# An antibody Fv against an actinomycete nitroreductase

The surface this antibody covered, on a nitroreductase from Actinomycetes, combined a helical stretch with neighbouring loops. Acidic side chains and arginines lay among aromatic rings, prolines and leucines, offering both polar partners and places to pack. All structures and binding effects described here were computed rather than measured.

Target sequence: MTNVDTPDGLDGEYAPSPRERIREQVRAYEASAGTEGGTLEDRPVVILTSVGAKSGLVRKNPVMRIVDGDNYIAVASAAGSPTHPSWYANLVAHPLVRIQDGPDVGEYVAREVTGEEKTYFWGVAEQFWPHFPEYRQLARGREIPVFVLEPARAARR

Starting Fv: VH: EVQLVQSGAEVKKPGASVKVSCKASGYTFTSYNMHWVRQAPGQGLEWIGYIFPLNNTTTYARKFQGRVTMTADTSTSTVYMELSSLRSEDTAVYYCARTSEESLTAIAYWGQGTLVTVSS VL: DVQVTQSPSSLSASVGDRVTITCRSSQSAESDYGIIWLSWYLHKPGKAPQLLIYEASNRASGVPDRFSGSGSGTDFTLTISSLQPEDFATYYCQQGSYHGSTFGQGTKVEIK

Folding the sequences together gives this model.
């Protein structure tokens, strides 16, 4: 399915993160095709581009690189914060997102997973970052959401 | 109520090994990191390492790499720390200690301590 | 490999005094996610250590508001605004990370 209800969508006005570290990491990553700013805690990242749930402005976030086949997995852990990261609402409201993985850029459709499917993808995520289970203690009963990001061309099928 | 109950005092000769246990109760055992910290006589606190019981992920201080092994038994809610090739400077009180609900690295709940004495 | 140094190693003070203890780390205590993994503890002989401050400036549950923490990067401070009789103890800072943790050498606060 195409996203036809947001004319500017992912190509709209960019609203940089108010947090300098995130802003600078995104800038360095994009300018270098991922050779600079490419890690969080010594693990590779991708840049997730999303449409702000309320503002409609384009947001960019470095997130840990987690892959399963042709799909990316996005874990809304916020490092164990008791609240969801701001991009969670963006993916729920506007599932069409962009992923930059080094030099490669593509569009994906986000789908939040639950139940046994969530258990599977949580297991995949733990292979890439073994500290995800530790974030549950910090989240204080917040269930950490997991999204599967499927290639937009494949999602049309 | 969180409780950490450690095994009793040990006397060892140099070159031996010691295995200290720490039985946890009052919380979900697999959800929190368990740290081991020691204090030698007249000295400060020294961090040894931690284990995450859910998946047995361990991280050890460089000083103890190769001499320490931490394990967790989820069926008994018990963590073990084994220190090998003991020397007189390993004489200390050894604490198991669980992380805070507020931070991955802040240590909020402590066992009563286990004195390990290494002498010939 | 992280080294953590406290100043002073000991001090003498009277009830009511303002006490300041500093902690310096050889590496930044800030994670890539912006979390500051620097904690402060109180320790008395024969008792378990007590967590006072986590993430540099947050008081642990039940800790009186005379205890405060501040700092960023490699330099941190614990302040006791008005020393009470129960505050005579040894204080430790601790820097953590996913790769390990280090305690400072401790600061003994003694009654004058």
């Amino acid at each position: 399915m195409t996203n036809v209800d947001t004319p500017d969508g992912l190509d709209g006005e960019y609203a940089p993160s108010p947090r300098e570290r995130i802003r600078e990491q995104v800038r360095a990553y994009e300018a270098s095709a991922g050779t600079e700013g490419g890690t969080l805690e010594d693990r590779p990242v991708v840049i997730l581009t999303s449409v702000g749930a309320k503002s409609g402005l384009v947001r960019k976030n470095p997130v840990m690189r987690i892959v399963d086949g042709d799909n990316y997995i996005a874990v809304a852990s916020a490092a164990g914060s008791p609240t969801h990261p701001s991009w969670y609402a963006n993916l729920v409201a506007h599932p069409l997102v962009r992923i930059q993985d080094g030099p490669d850029v593509g569009e994906y459709v986000a789908r939040e997973v639950t139940g046994e499917e969530k258990t599977y993808f949580w297991g995949v995520a733990e292979q890439f970052w073994p500290h995800f289970p530790e974030y549950r203690q910090l989240a204080r009963g917040r269930e950490i959401p997991v999204f599967v990001l499927e290639p937009a061309r494949a999602a049309r099928r | 109520e969180v409780q950490l109950v450690q095994s009793g005092a040990e006397v060892k000769k140099p070159g031996a090994s010691v295995k200290v246990s720490c039985k946890a109760s009052g919380y979900t055992f697999t959800s929190y990191n368990m740290h081991w910290v020691r204090q030698a006589p007249g000295q400060g606190l020294e961090w040894i390492g931690y284990i995450f019981p859910l998946n047995n992920t361990t991280t050890y201080a460089r000083k103890f790499q190769g001499r320490v092994t931490m394990t967790a038994d989820t069926s008994t809610s018990t963590v073990y720390m084994e220190l090998s090739s003991l020397r007189s400077e390993d004489t200390a009180v050894y604490y198991c200690a669980r992380t805070s609900e507020e931070s991955l690295t802040a240590i909020a709940y402590w066992g009563q301590g286990t004195l390990v004495t290494v002498s010939s | 490999d992280v080294q953590v140094t406290q100043s002073p190693s000991s001090l003498s003070a009277s009830v009511g005094d303002r006490v300041t203890i500093t902690c310096r780390s050889s590496q930044s205590a800030e994670s890539d996610y912006g979390i500051i993994w620097l904690s402060w503890y109180l320790h008395k002989p024969g008792k378990a250590p007590q967590l006072l401050i986590y993430e540099a400036s947050n008081r642990a549950s039940g800790v009186p508001d005379r205890f405060s923490g501040s700092g960023s990067g490699t330099d941190f401070t614990l302040t006791i605004s008005s020393l009470q009789p129960e505050d005579f103890a040894t204080y430790y800072c601790q820097q953590g990370s996913y790769h390990g943790s280090t305690f400072g050498q401790g600061t003994k606060v003694e009654i004058k």

Binder residues carry HC or LC for the heavy or light chain, and unprefixed residues belong to the target. Numbering is sequential along each chain. Each trial modified the best design so far, the incumbent.

At the start, the heavy chain covered the helical stretch from P133 to L138 and reached R140. CDR-L1 lay over L40, E41 and A79, while CDR-L3 sat between E41 and the aromatic patch of W129, H131 and Y135.

## The aromatic patch and its surroundings

Trial 1, LC Y98->I in CDR-L3, left computed binding about level. Isoleucine still met the aromatic patch, but gave up tyrosine's hydrogen bond to Y135 and its packing against E41. Neighbouring LC H99 gained contacts with E41 and W129, perhaps compensating. The starting design remained the incumbent.

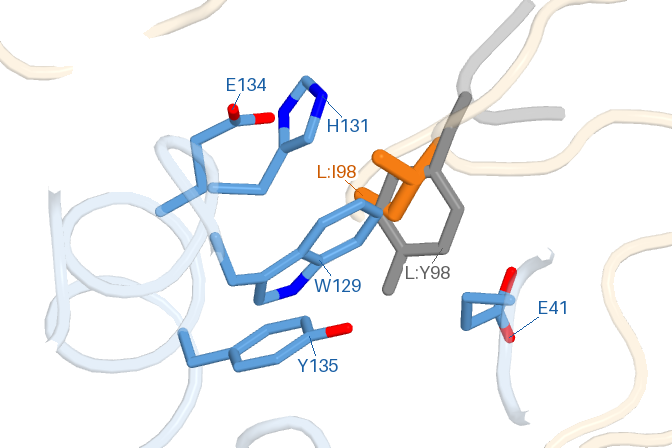
LC Y98->I, with the old side chain gray, the new one orange, and target residues E41, W129, H131 and Y135 blue. Here and below, any dashes link polar atoms that lie close in one sampled model; the description keeps to bonds found in a majority of the models.

Trial 2 combined HC L54->V, HC L104->P and LC Y33->A, and predicted affinity was lower. HC L54 had only grazed P133, but HC L104 had rested on E134, Y135 and L138, and LC Y33 on L40, E41 and A79. The variant could not be placed reliably, so lost packing is only a plausible explanation, and no single change can be blamed.

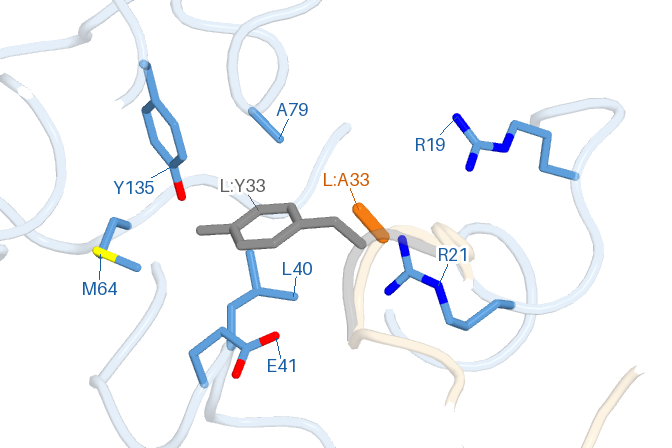
LC Y33->A, overlaid on the earlier pose, near R19, L40, E41 and A79.

With HC S103->V in CDR-H3, trial 3 had a negative predicted effect. Serine had made only glancing contact with Q137 and L138, and the variant's pose was uncertain. A beta-branched side chain can restrict a loop's shape, but the contacts did not reveal a cause.

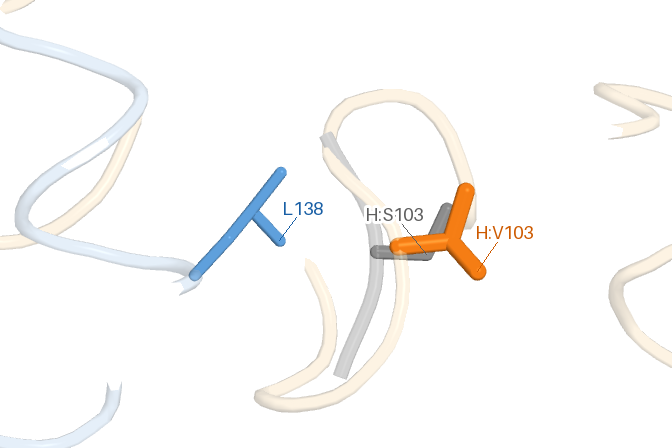
HC S103->V beside L138.

In trial 4, LC Y98->L, computed binding went up. Like isoleucine, leucine kept the aromatic patch and lost the Y135 hydrogen bond. This time LC H99 hydrogen-bonded to E41 as well as packing against it and W129. That bond, or leucine's different branching, may have separated the two isomers. The change was carried forward.

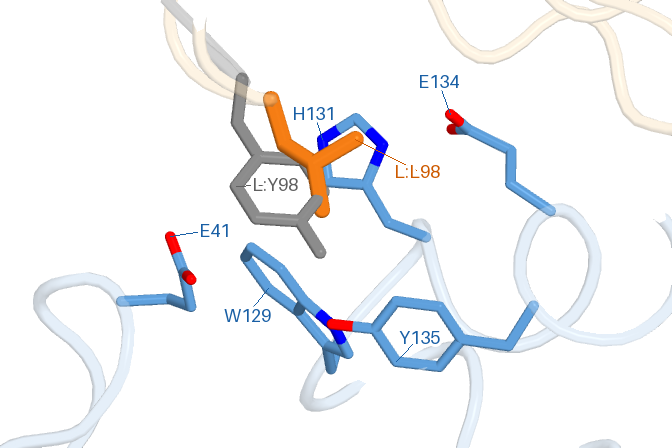
LC Y98->L among E41, W129, H131 and Y135.

## The helix flank and the arginine pair

Trial 5 brought together HC Y32->H, HC L54->E and LC S31->N, and the predicted effect was positive. All three old residues had been marginal contacts in the incumbent. Now the CDR-H1 histidine packed against Q137, the CDR-H2 glutamate formed a salt bridge with R136, and the CDR-L1 asparagine made a backbone hydrogen bond to R21. Any of these could have helped, and all three were kept.

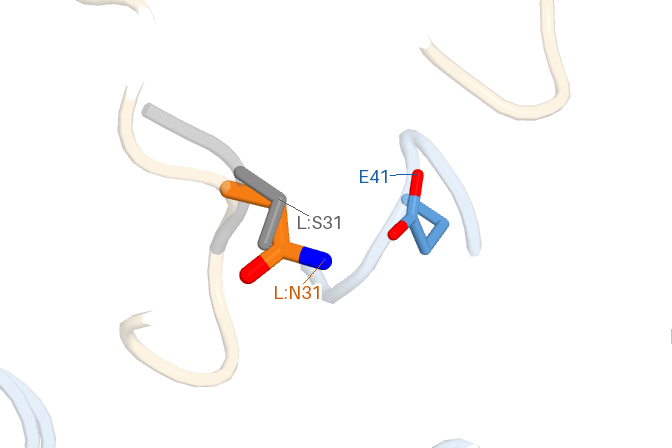
LC S31->N beside E41.

Trial 6 paired HC T57->V with LC G34->F and gave higher predicted affinity. In CDR-H2, replacing threonine's hydroxyl with a methyl group brought closer contact with the nonpolar ring of P130. In CDR-L1, phenylalanine lay against R19, R21 and I22, a surface glycine had hardly reached. Arginine's long stem and flat guanidinium group can both accommodate an aromatic ring. Both changes entered the incumbent, their separate contributions unknown.

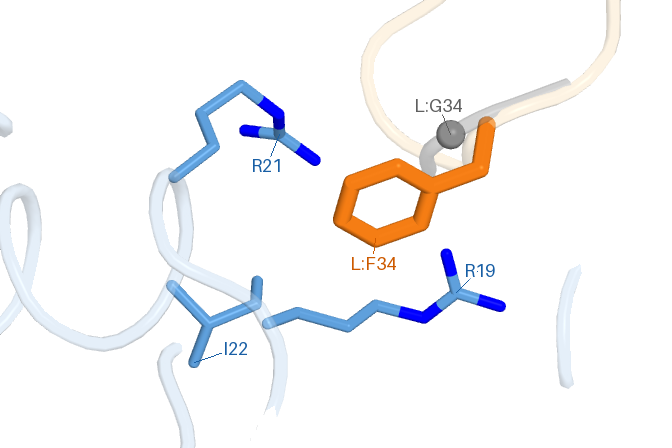
LC G34->F with R19, R21 and I22.

HC N33->K and LC F34->E made up trial 7, in which computed binding went down sharply. Both formed salt bridges, lysine with E134 and glutamate with R19. However, asparagine's hydrogen bonds to E134 and Q137 disappeared, HC Y50 lost its hold on E134, and the ring's packing against R19 and I22 was gone. Exposed charge pairs must compete with water, and these probably repaid less than they displaced.

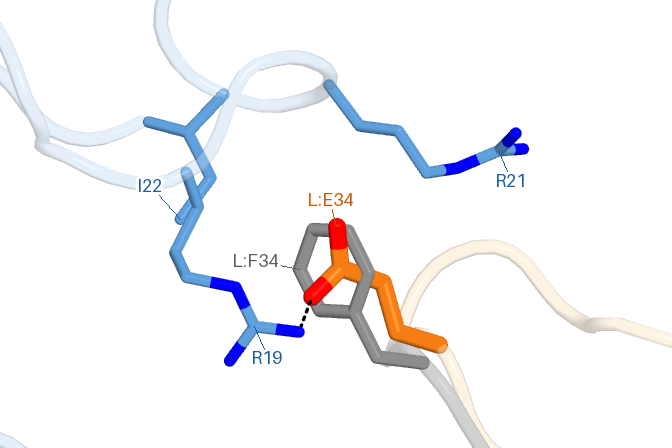
LC F34->E with R19, R21 and I22.

## CDR-H3 along the helix

Trial 8, HC E101->Q, made little difference to predicted affinity and was not retained. Glutamate's backbone hydrogen bond to R140 gave way to faint contacts with Q137 and L138, suggesting that neither the bond nor the charge was essential.

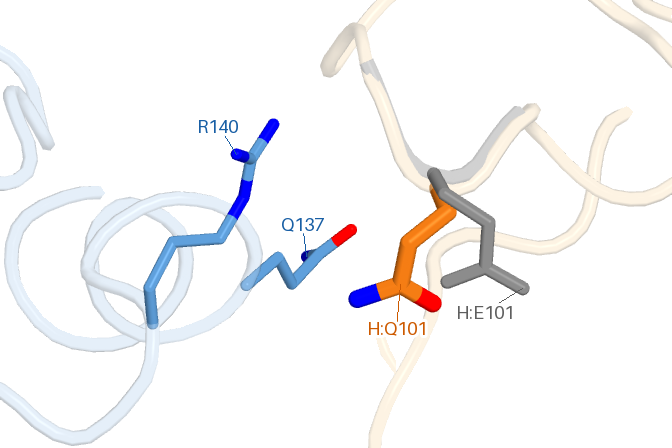
HC E101->Q near Q137 and R140.

For HC V57->I with HC L104->V, in trial 9, the predicted effect was strongly negative. Isoleucine kept P130 and added H131, whereas the shorter valine held Q137 and L138 but no longer reached Y135. Elsewhere, HC N33 lost a hydrogen bond to Q137 and LC L98 came off W129. Lost reach at HC position 104 is a reasonable inference, though it was not isolated.

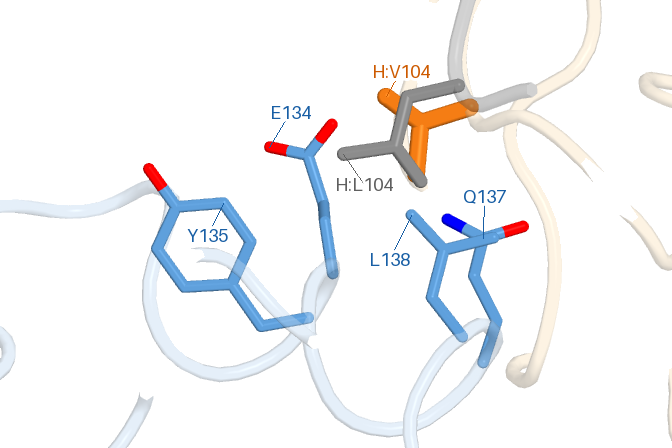
HC L104->V with E134, Y135, Q137 and L138.

## CDR-L1 and the heavy-chain loops

Trial 10 made the reversion LC N31->S, and computed binding held about steady. Asparagine's hydrogen bond, to E41 in this incumbent, was lost, as was a salt bridge from LC D32 to R21. Both seemed dispensable here, but the incumbent kept its asparagine.

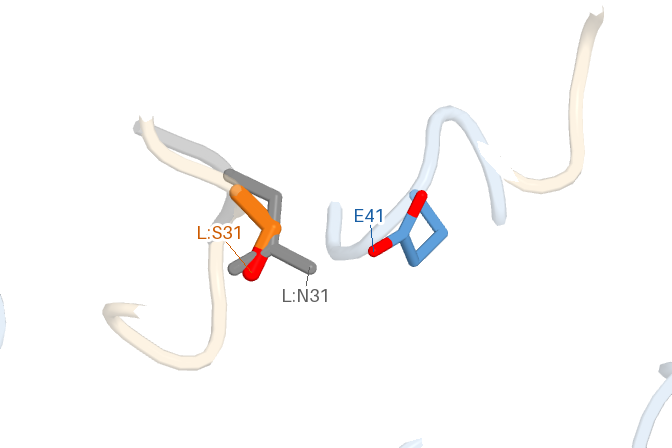
LC N31->S beside E41.

After HC S103->W and LC F34->E in trial 11, predicted affinity was far lower. Tryptophan packed against L138, which serine had only brushed, and glutamate again traded the ring's broad contact for a salt bridge to R19. The change shared with trial 7 made loss of phenylalanine the leading suspect, although the bulky tryptophan may also have cost something.

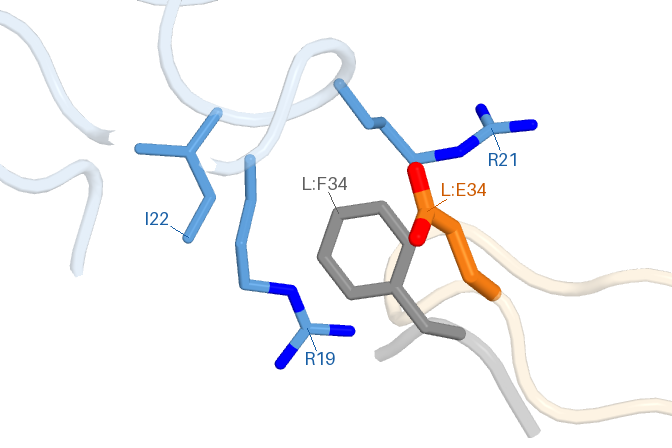
LC F34->E beside R19, R21 and I22.

Trial 12, HC N33->E with LC N31->R, sent computed binding steeply down. The heavy-chain asparagine had hydrogen-bonded to E134 and Q137, and the light-chain one to E41. No dependable model of the new complex emerged. Repulsion between the introduced glutamate and E134 would make chemical sense, but remains conjecture.

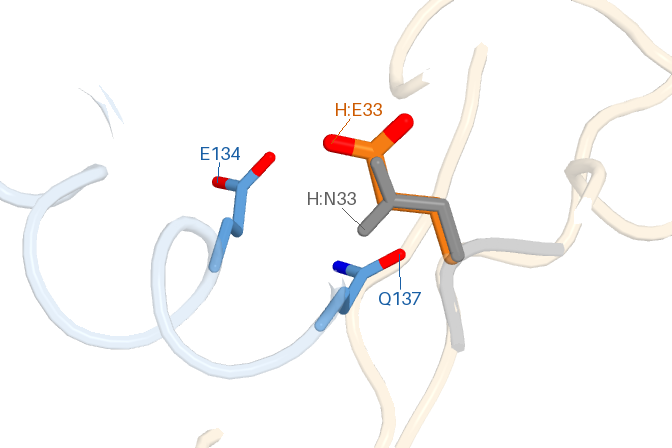
HC N33->E, overlaid on the earlier pose, near E134 and Q137.

## CDR-L3 and CDR-H3 around Y135

Trial 13 restored tyrosine with LC L98->Y, and predicted affinity was higher. The ring covered the aromatic patch, reached E41 and again hydrogen-bonded to Y135. Meanwhile Q137 exchanged its bonds with HC N33 for backbone hydrogen bonds with HC S100 and HC S103. Since the opposite change had helped in trial 4, the preference apparently depended on the changes adopted in between. This variant became the incumbent.

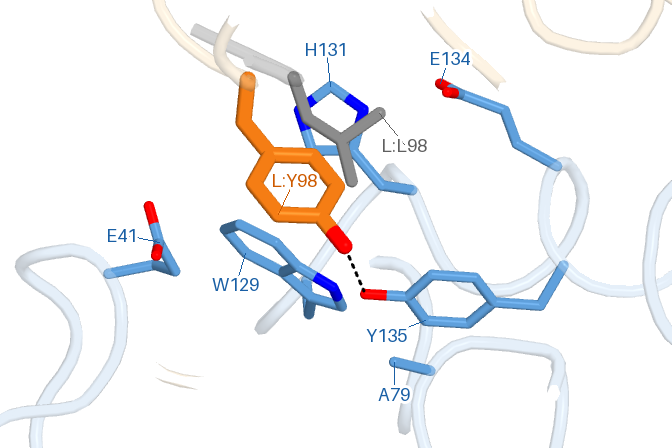
LC L98->Y among E41, W129, H131 and Y135.

In trial 14, LC Y98->I and LC H99->T together had a negative predicted effect. Isoleucine touched W129, H131 and E134 but lost E41 and Y135. Threonine settled against W129, where histidine had only skimmed E41 and D42. That extra packing seemingly could not replace tyrosine's span across the site.

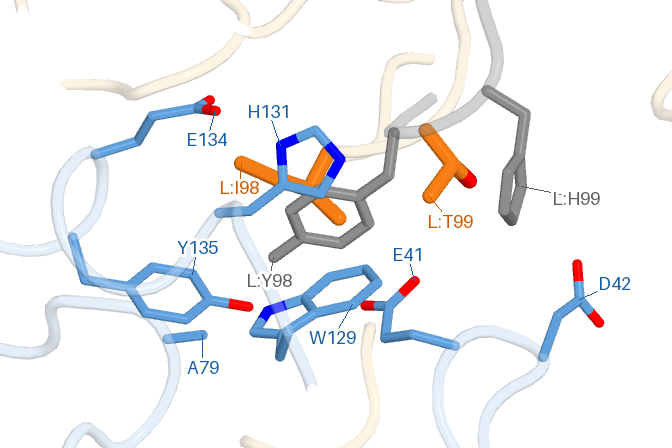
LC Y98->I and LC H99->T with E41, D42, W129, H131 and Y135.

HC E102->M, in trial 15, had a roughly neutral predicted effect and was not kept. Methionine lay along R140, which glutamate scarcely contacted in this incumbent. HC H32 gained a hydrogen bond to Q137 while HC S100 and HC S103 lost theirs, so gains and losses may have cancelled.

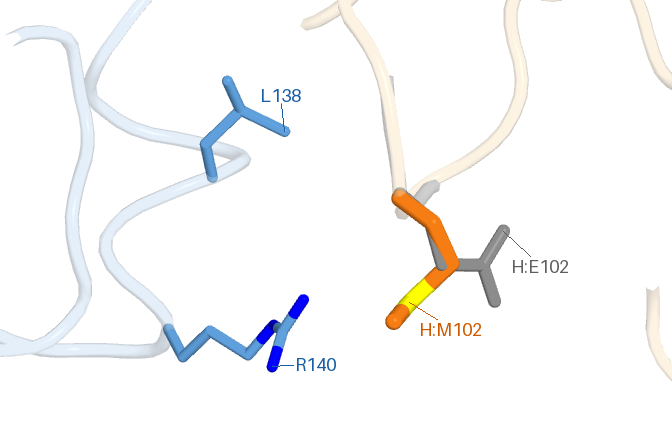
HC E102->M near L138 and R140.

Trial 16 altered CDR-H3 with HC S100->T, HC E102->L and HC L104->I, and computed binding went down. Threonine lost serine's backbone hydrogen bond to Q137, the new leucine stayed peripheral, and isoleucine kept E134 and L138 but lost Y135 and Q137. As in trial 9, beta branching at HC position 104 coincided with losing Y135, though again alongside other changes.

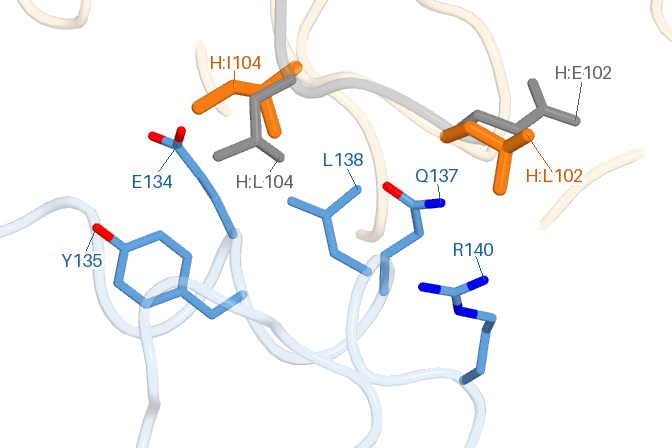
HC L104->I and HC E102->L with E134, Y135, Q137, L138 and R140.

Combining LC N31->S with LC Y98->I in trial 17 gave lower predicted affinity. Serine lacked asparagine's backbone hydrogen bond to R21, and isoleucine held only W129 and H131. The backbone bonds from HC S100 and HC S103 to Q137 also vanished. Each change had been neutral alone in an earlier design, so either the pairing or the new background probably mattered.

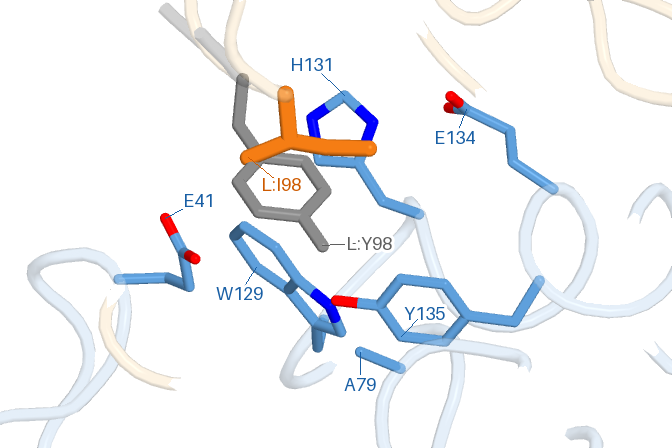
LC Y98->I among E41, W129, H131 and Y135.

## The whole interface

The best design overall came from trial 13, with far higher predicted affinity than the start and a confidently modelled interface. It carried HC Y32->H, HC L54->E, HC T57->V, LC S31->N and LC G34->F.

Final Fv: VH: EVQLVQSGAEVKKPGASVKVSCKASGYTFTSHNMHWVRQAPGQGLEWIGYIFPENNVTTYARKFQGRVTMTADTSTSTVYMELSSLRSEDTAVYYCARTSEESLTAIAYWGQGTLVTVSS VL: DVQVTQSPSSLSASVGDRVTITCRSSQSAENDYFIIWLSWYLHKPGKAPQLLIYEASNRASGVPDRFSGSGSGTDFTLTISSLQPEDFATYYCQQGSYHGSTFGQGTKVEIK

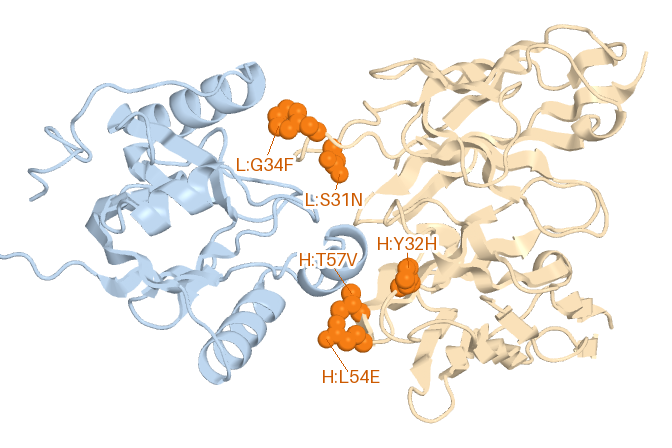
The final complex, with the target pale blue, the binder pale orange and side chains that differ from the start as orange spheres.

The predictions favored well-fitted packing supported by neutral hydrogen bonds. Around the helix, that meant leucine at HC 104 reaching Y135, asparagine at HC 33 bonding to E134, and small serines at HC 100 and HC 103 beside Q137. HC H32 on Q137 and HC V57 on P130 arrived in favorable combinations. So did HC E54, although it ended near the like charge of E126.

On the light chain, the predictions favored an aromatic ring at LC 34 over R19, R21 and I22, with LC Y33 retained over L40, E41 and A79. At LC 98 they preferred tyrosine in the final setting, though leucine did better in the starting one. HC 101 and HC 102 each tolerated an uncharged replacement.

They argued against charges at HC 33 or LC 34, larger side chains at HC 103, and proline or beta-branched residues at HC 104, although most of these warnings rest on combined changes. On this surface, a new salt bridge was no assurance of better computed binding when it displaced packing or established hydrogen bonds.